User: How does this antibody Fv sit on its target, coenzyme PQQ synthesis protein D (PqqD) from Actinomycetes?

Target: MRVHASPGVSAAILADGSLVLTSELTGSNYQYSSVNAAMWIALRQHGGDCDAAANMLAVVWGADPVNARADMEMWAEELCDAGLVHIGC

Starting design: VH: EVQLLESGGGLEQPGGSLRLSCVVSGFTLNEYLMNWVRQAPGKGLEWVAIILRRGSSTYHADSVKGRFTISRDDSKNTLFLQMNNLRAEDTAVYYCTTFSHSIFRPFTNFWGQGTLVTVSS VL: DIVMTQSPLSLPVSPGEPASISCRSTQSLLYSDGDSLDWYLQKPGQSPQLLIYLGSSRYSGVPDRFSGSGSGTYFTLKISRVEAEDFGVYYCVQSFSVPPTFGQGTKLEIK

Structure prediction before any mutation:
């Protein structure tokens, strides 16, 4: 799964480590935990490749990479439902 | 009217196999995350497996990983659970469900009636 | 895995009385504007039915005598006046992280 931000979506990391995604098209503002912030950063660092991003996060967290990928992919589908990302191959 | 109907449960020996089916009407399978959740007799609920809406990714609980496989046939609007190398601890009622945590769509939650799997020698 | 701990495990009440059930998680479930915490009721001989999602949102058709509150690691389901149809086993469940995990259940039973 490859995940790319939709046009007009911006991201900010707050002082508490949380992630804010803003859609300029809808004016909507979404705040996520520091876990999602780490997922977003990892996706950016790996060109939207969920496998590569999840493997990196699993090493950093000392977690099962399969579970980390599941979490990332389900979050990405949720962001896609909100129009914040596009999911491609 | 939405309906989820599980079938394929029954009595099996340890090491045996079963294939559960969940026939869905009232929506198409690719509209929701589809799950199997089980409940051992007199016990609580345990998540078993999920298949993502876009059909490419599946995930399984550690207790069933390598033995159970979730799948679907969109042309028949049917969800499956292939259960191999069955163990006594797999004895449970198995539910198919749209168990979902999407916050961006109207939350929908449908459960089947369940199908009983009994694994004993 | 995130462990969900419910209290009490058995709650005898008379119809018309209030009831309160708590659920604690081993890590924060805070997600966007809500928490990835749901409440289910399983009536005798039935499949589970959703009552509350995202910590405090009532599912369609759920009476307003049911309310969910809490955030982070501690959550409460309240029934302002228990009715005959409310008896059964209540579960909290987190869907914040794979694997989704359920509390042990709280049996709401006639006093």
């Amino acid at each position: 799964m490859r995940v790319h931000a939709s046009p007009g979506v911006s991201a900010a990391i707050l002082a508490d480590g949380s992630l804010v995604l803003t859609s300029e098209l809808t004016g909507s503002n979404y705040q996520y935990s520091s876990v999602n912030a780490a997922m977003w950063i990892a996706l950016r660092q790996h060109g939207g490749d969920c496998d590569a991003a999840a493997n990196m996060l699993a090493v950093v967290w000392g977690a099962d990479p399969v579970n980390a990928r599941a979490d990332m992919e389900m979050w990405a589908e949720e962001l896609c439902d909100a129009g914040l990302v596009h999911i491609g191959c | 009217e939405v309906q989820l109907l599980e079938s394929g449960g029954g009595l099996e020996q340890p090491g045996g196999s079963l294939r559960l089916s969940c026939v869905v009407s009232g929506f198409t399978l690719n509209e929701y995350l589809m799950n199997w959740v089980r409940q051992a007799p007199g016990k609580g609920l345990e998540w078993v497996a999920i298949i993502l809406r876009r059909g490419s990714s599946t995930y399984h609980a550690d207790s069933v990983k390598g033995r159970f496989t979730i799948s679907r046939d969109d042309s028949k609007n049917t969800l499956f659970l292939q259960m191999n190398n069955l163990r006594a601890e797999d004895t449970a009622v198995y539910y198919c469900t749209t168990f979902s945590h999407s916050i961006f769509r109207p939350f929908t939650n449908f459960w089947g009636q369940g199908t009983l799997v009994t694994v004993s020698s | 895995d995130i462990v969900m701990t419910q209290s009490p495990l058995s709650l005898p009440v008379s119809p018309g009385e209030p009831a309160s059930i708590s659920c604690r998680s081993t890590q924060s479930l805070l997600y966007s504007d809500g928490d990835s915490l749901d409440w289910y009721l399983q009536k005798p001989g039935q499949s589970p039915q959703l009552l509350i999602y995202l910590g405090s949102s009532r599912y369609s058709g759920v009476p307003d005598r049911f309310s969910g509150s809490g955030s982070g690691t501690y959550f409460t389901l309240k029934i302002s006046r228990v009715e005959a149809e409310d008896f059964g086993v209540y579960y909290c469940v987190q869907s914040f992280s794979v694997p989704p995990t359920f509390g042990q259940g709280t049996k709401l039973e006639i006093k």

Reply: The structures and outcomes here come from a predictive model, with no binding measured. Numbering is sequential along each chain. Heavy CDR-H2 and CDR-H3 lie along a target helix bearing Glu73, Met74, Glu77, Glu78 and Asp81. Light CDR-L3 meets that helix near Asp71, while CDR-L1 reaches its Trp75 and a strand at Gln31 and Tyr32.

User: What does heavy R53I do? Arg53 forms salt bridges with target Glu77 and Asp81.

Reply: Predicted affinity falls sharply, and the model cannot place the mutant reliably. Isoleucine has no charge to offer those carboxylates, which probably explains the loss.

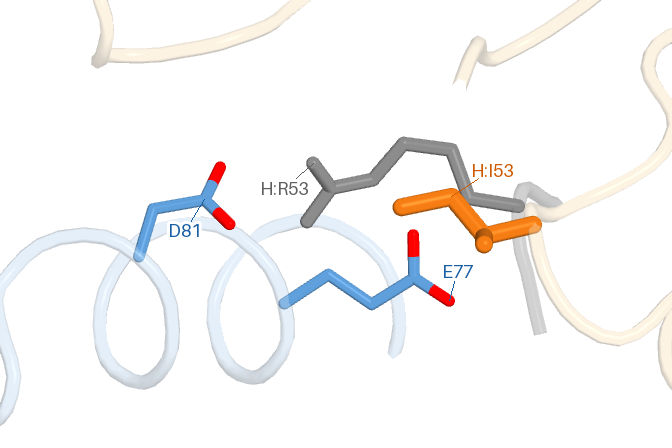
Heavy R53I laid onto the earlier pose by target Glu77 and Asp81, with the old side chain gray, the new orange and the target blue. Each close-up shows one of several predicted models, with close polar atoms joined by dashes; the text follows the consensus of the predictions, so the two can differ.

User: And heavy S102Y/R105Q? Ser102 grazes target Glu78 and Asp81, and Arg105 pairs with Asp81.

Reply: This mutant badly underperforms in silico, with no dependable pose. Tyrosine may crowd the helix and glutamine gives up a salt bridge, but their effects cannot be separated.

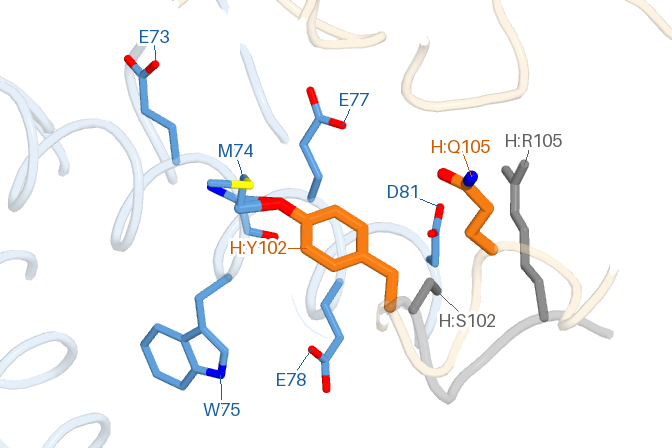
Heavy S102Y/R105Q near target Glu78 and Asp81.

User: Light Tyr31 rests against target Tyr32 and Trp75, hydrogen bonding to the latter. What about Y31W?

Reply: It is far less likely to bind, by the model, and its placement is uncertain. Tryptophan is still aromatic, but may be too bulky here and lacks the hydroxyl.

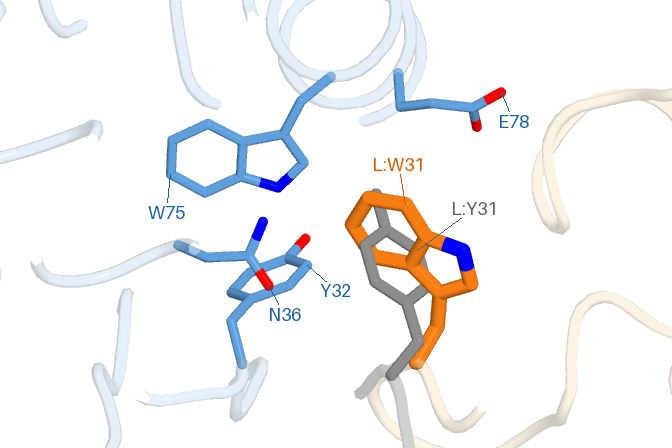
Light Y31W near target Tyr32 and Trp75.

User: How about light S32A? Ser32 touches target Tyr32 and makes a backbone hydrogen bond with Gln31.

Reply: The replacement is computed to be unfavorable. Ala32 only brushes target Val35, light Tyr31 leaves target Tyr32, and heavy Lys65 loses its salt bridge to target Asp64. Alanine can make the same backbone bond, so a shifted pose seems responsible.

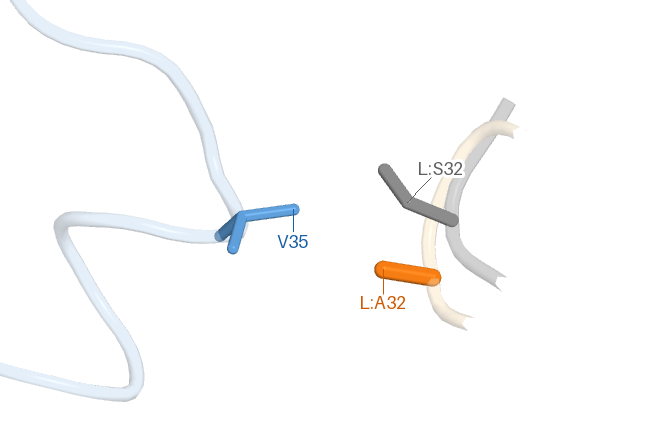
Light S32A near target Val35, with the old binder laid onto the new pose.

User: What of heavy L52F/light V98L? Leu52 contacts target Glu73, Met74 and Glu77. Val98 contacts Ala70 and Met74, and its backbone bonds to Asp71.

Reply: The pair is predicted to be very harmful, and no trustworthy complex emerges. Both side chains grow beside Met74, so either could overfill the space.

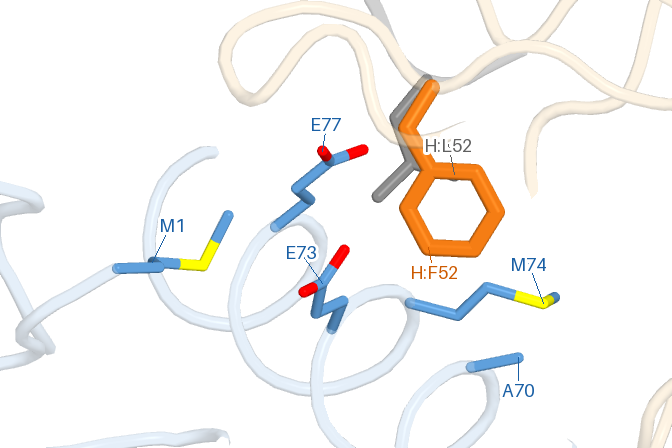
Heavy L52F near target Glu73, Met74 and Glu77.

User: And heavy L52R/light Y31N, changing that leucine on the helix and the tyrosine against target Tyr32 and Trp75?

Reply: Predicted affinity drops steeply, leaving the pose unresolved. Trading two packing side chains for polar ones plausibly costs hydrophobic contact, though neither can be singled out.

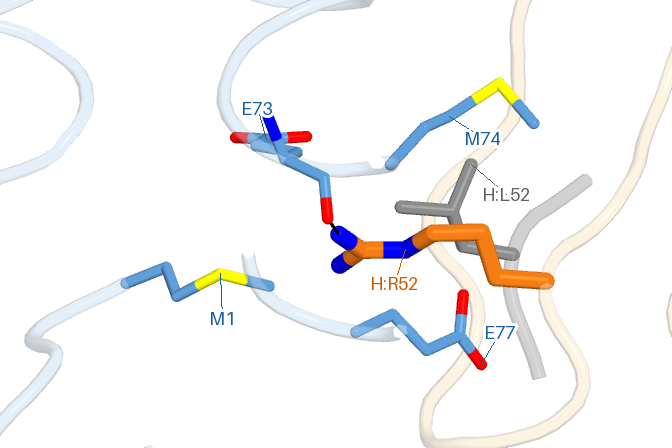
Heavy L52R near target Glu73, Met74 and Glu77.

User: What happens with heavy L33W/light P100F? Leu33 hardly reaches target Glu77, and Pro100 has no lasting contact.

Reply: This mutant outperforms the start in silico and becomes the working design. Trp33 lies against target Met74, Glu77 and Glu78, hydrogen bonding to Glu77, and Phe100 also meets Met74. Light Tyr31 loses target Tyr32, but the new rings likely compensate by filling empty space. Their individual shares are unclear.

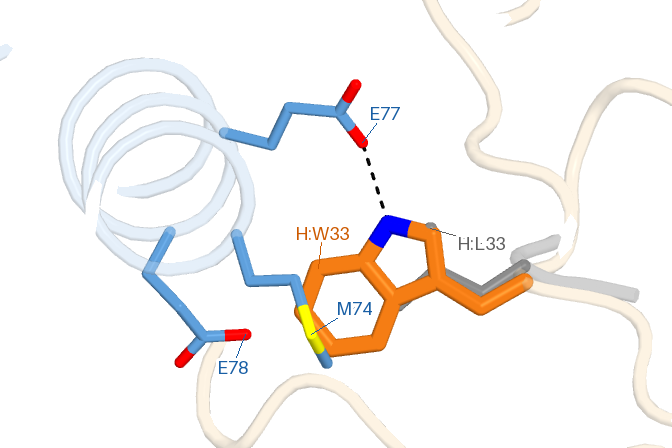
Heavy L33W near target Met74, Glu77 and Glu78.

User: Light Tyr31 now leans only on target Trp75. How does Y31D fare?

Reply: By the model, it is less likely to bind than the working design. Asp31 skims target Tyr32, Ser33 and Asn36, and light Ser32 gains a hydrogen bond to target Gln31. A small charged group presumably cannot substitute for a ring against Trp75.

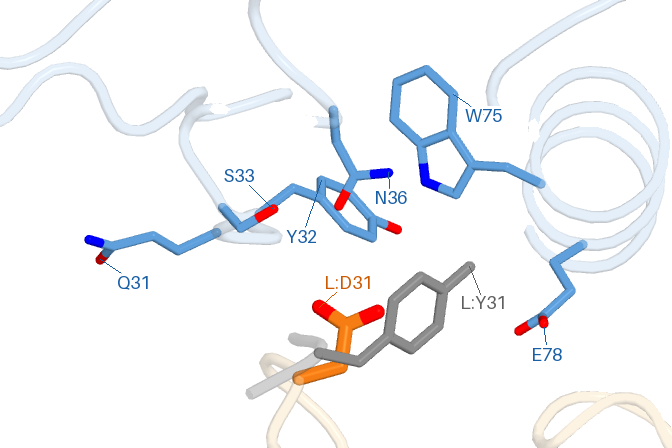
Light Y31D near target Tyr32, Ser33, Asn36 and Trp75.

User: What about heavy L52R/light P99H? Leu52 sits on target Glu73 and Met74, and Pro99 just reaches Asn67.

Reply: The combination is computed to be strongly unfavorable. Arg52 touches target Met1 and forms salt bridges with Glu73 and Glu77, while His99 hydrogen bonds to Asn67. However, position 52 leaves Met74, and heavy Trp33 loses its Glu77 bond and Glu78 contact. The new pairings may come at the expense of their neighbors' fit.

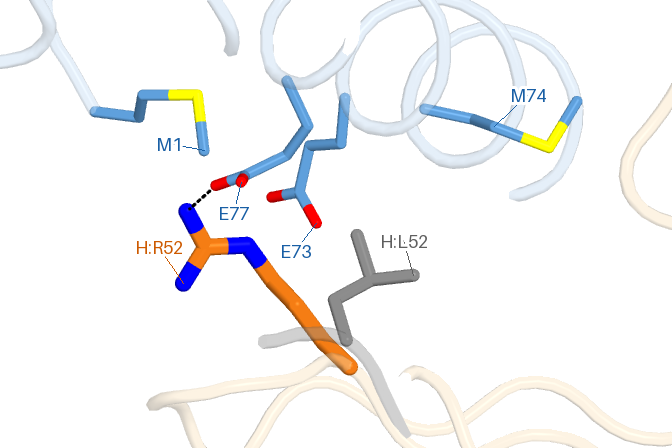
Heavy L52R near target Met1, Glu73, Met74 and Glu77.

User: And heavy R53G? Arg53 lies on target Glu77 and still bridges to it and Asp81.

Reply: Predicted affinity plunges, with no credible pose. Glycine and isoleucine differ greatly in size, so the missing positive charge is the likely common cause.

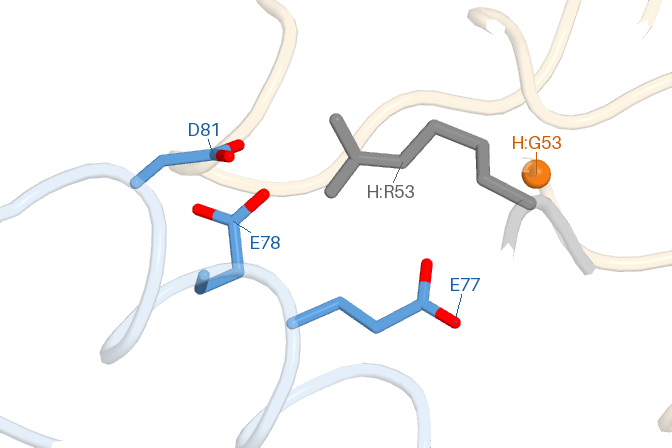
Heavy R53G laid onto the earlier pose by target Glu77 and Asp81.

User: How does heavy Y59F/light F100M do? Tyr59 covers target Val66, Arg69 and Ala70 and hydrogen bonds to Arg69 and Glu73. Phe100 touches Met74.

Reply: It is predicted to be harmless but no help, so the working design stays. Phe59 keeps the packing without the hydrogen bonds, and Met100 makes no stable contact. Neither the hydroxyl nor the light Phe100 ring appears essential.

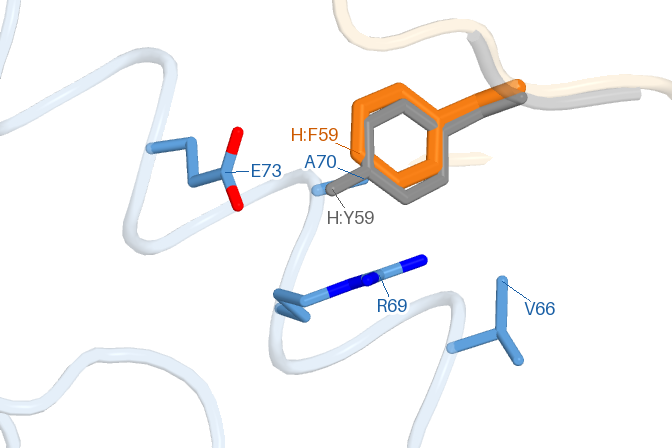
Heavy Y59F near target Val66, Arg69, Ala70 and Glu73.

User: Heavy Gly55 has no consistent target contact. What does G55R do?

Reply: Predicted affinity rises, and the replacement joins the working design. Arg55 rests on target Met1 and forms salt bridges with Asp51 and Glu73. It probably helps by reaching these acids without sacrificing an existing contact.

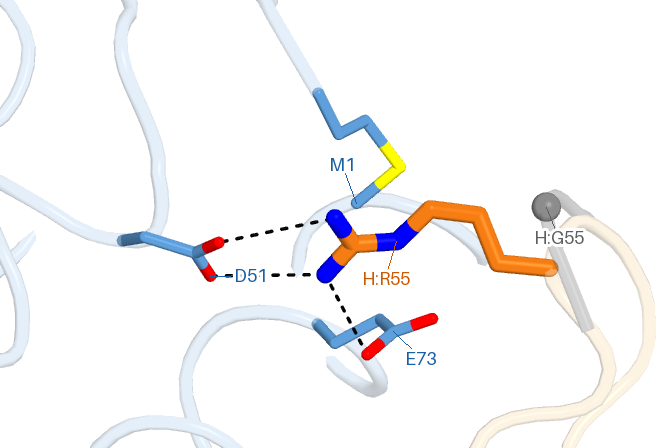
Heavy G55R near target Met1, Asp51 and Glu73.

User: And heavy S102A/light F100Y? Ser102 now hydrogen bonds to target Glu78 and Asp81, while Phe100 contacts Met74.

Reply: This mutant underperforms the working design in silico. Ala102 loses contact, Tyr100 scarcely meets Met74, and heavy Ile103 loses a backbone bond to target Glu78, although heavy Arg54 gains a bridge to Asp81. Since methionine at light 100 seems tolerated, the lost serine hydroxyl is the likelier, unproven, cause.

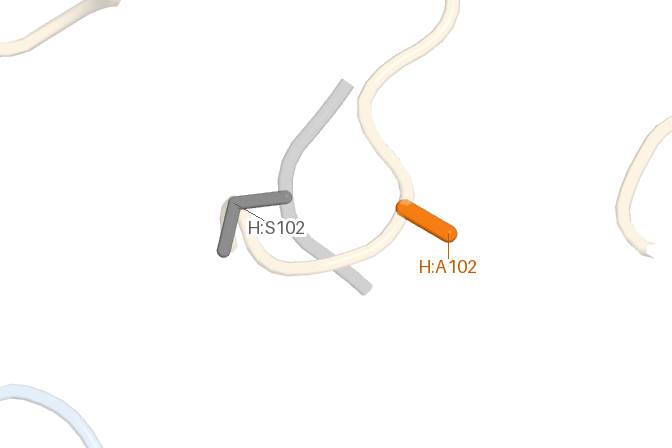
Heavy S102A, with the old binder laid onto the new pose and no target residue close enough to draw.

User: What about heavy Y59V/light S32A? Tyr59 spans target Val66, Arg69 and Ala70 and bonds to Glu73. Ser32 lies along Gln31 and Tyr32.

Reply: The pair is predicted to be helpful and is carried into the working design. Val59 only grazes the target, and Ala32 keeps both of serine's contacts. Heavy Leu52 gains target Ala70 and light Val98 gains Asn67, while light Ser97 and heavy Arg54 each lose a hydrogen bond. The smaller valine may let the Fv resettle, but the contacts do not clearly explain the gain. S32A alone is computed to be unfavorable in the starting design, so context may matter.

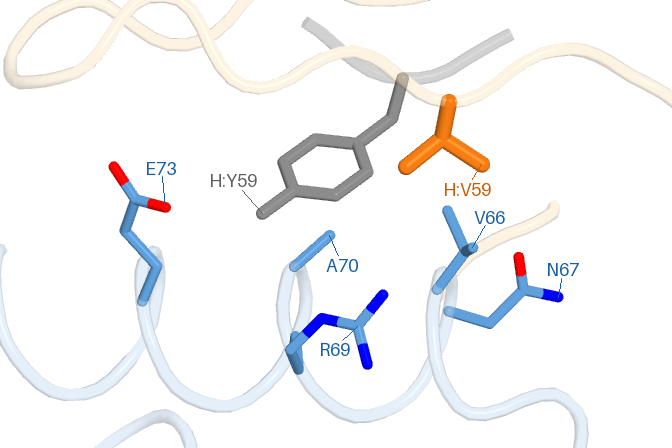
Heavy Y59V near target Val66, Asn67 and Ala70.

User: And heavy L52N/light Y31F? Leu52 contacts target Ala70, Glu73 and Met74. Tyr31 contacts Tyr32, Trp75 and Glu78, hydrogen bonding to Glu78.

Reply: The model makes this mutant much less likely to bind. Asn52 trades its packing for a hydrogen bond to Glu73, and Phe31 keeps its packing but loses the Glu78 bond. Heavy Arg55 also loses its bridge to target Asp51. Either replacement could be responsible.

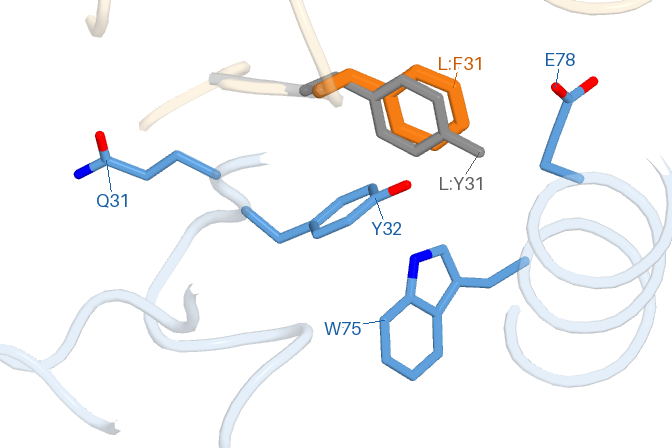
Light Y31F near target Tyr32, Trp75 and Glu78.

User: Which design comes out best overall?

Reply: The one with heavy L33W/G55R/Y59V and light S32A/P100F, which far outperforms the start in silico and has a confidently predicted interface.

Final design: VH: EVQLLESGGGLEQPGGSLRLSCVVSGFTLNEYWMNWVRQAPGKGLEWVAIILRRRSSTVHADSVKGRFTISRDDSKNTLFLQMNNLRAEDTAVYYCTTFSHSIFRPFTNFWGQGTLVTVSS VL: DIVMTQSPLSLPVSPGEPASISCRSTQSLLYADGDSLDWYLQKPGQSPQLLIYLGSSRYSGVPDRFSGSGSGTYFTLKISRVEAEDFGVYYCVQSFSVPFTFGQGTKLEIK

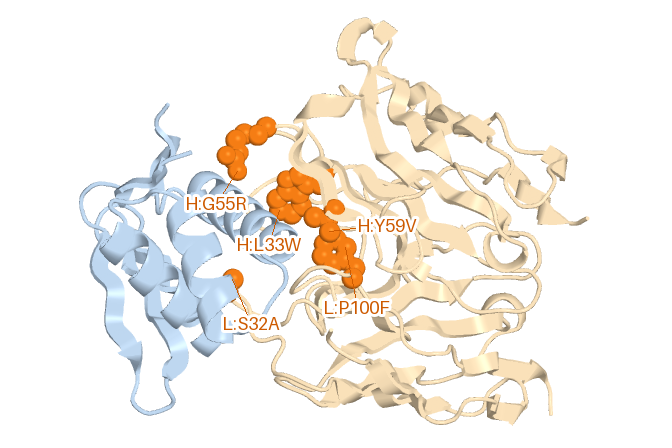
The final complex, with the target pale blue, the binder pale orange and changed side chains as orange spheres.

User: So what does this target want from a binder?

Reply: The predictions favor positive charge facing its acids, with heavy Arg53 at target Glu77 and Asp81, and heavy Arg55 at Asp51 and Glu73. Around target Met74 they favor hydrophobic packing from heavy Trp33 and Leu52, with light Phe100 seemingly optional. They also favor a small hydrogen bond donor at heavy 102 for target Glu78, and tyrosine at light 31 against target Tyr32 and Trp75. Heavy 59 can be small.

They argue against removing the charge at heavy 53 or putting tryptophan or aspartate at light 31. Bulkier or polar residues at heavy 52 also look risky, though each appears only alongside another replacement.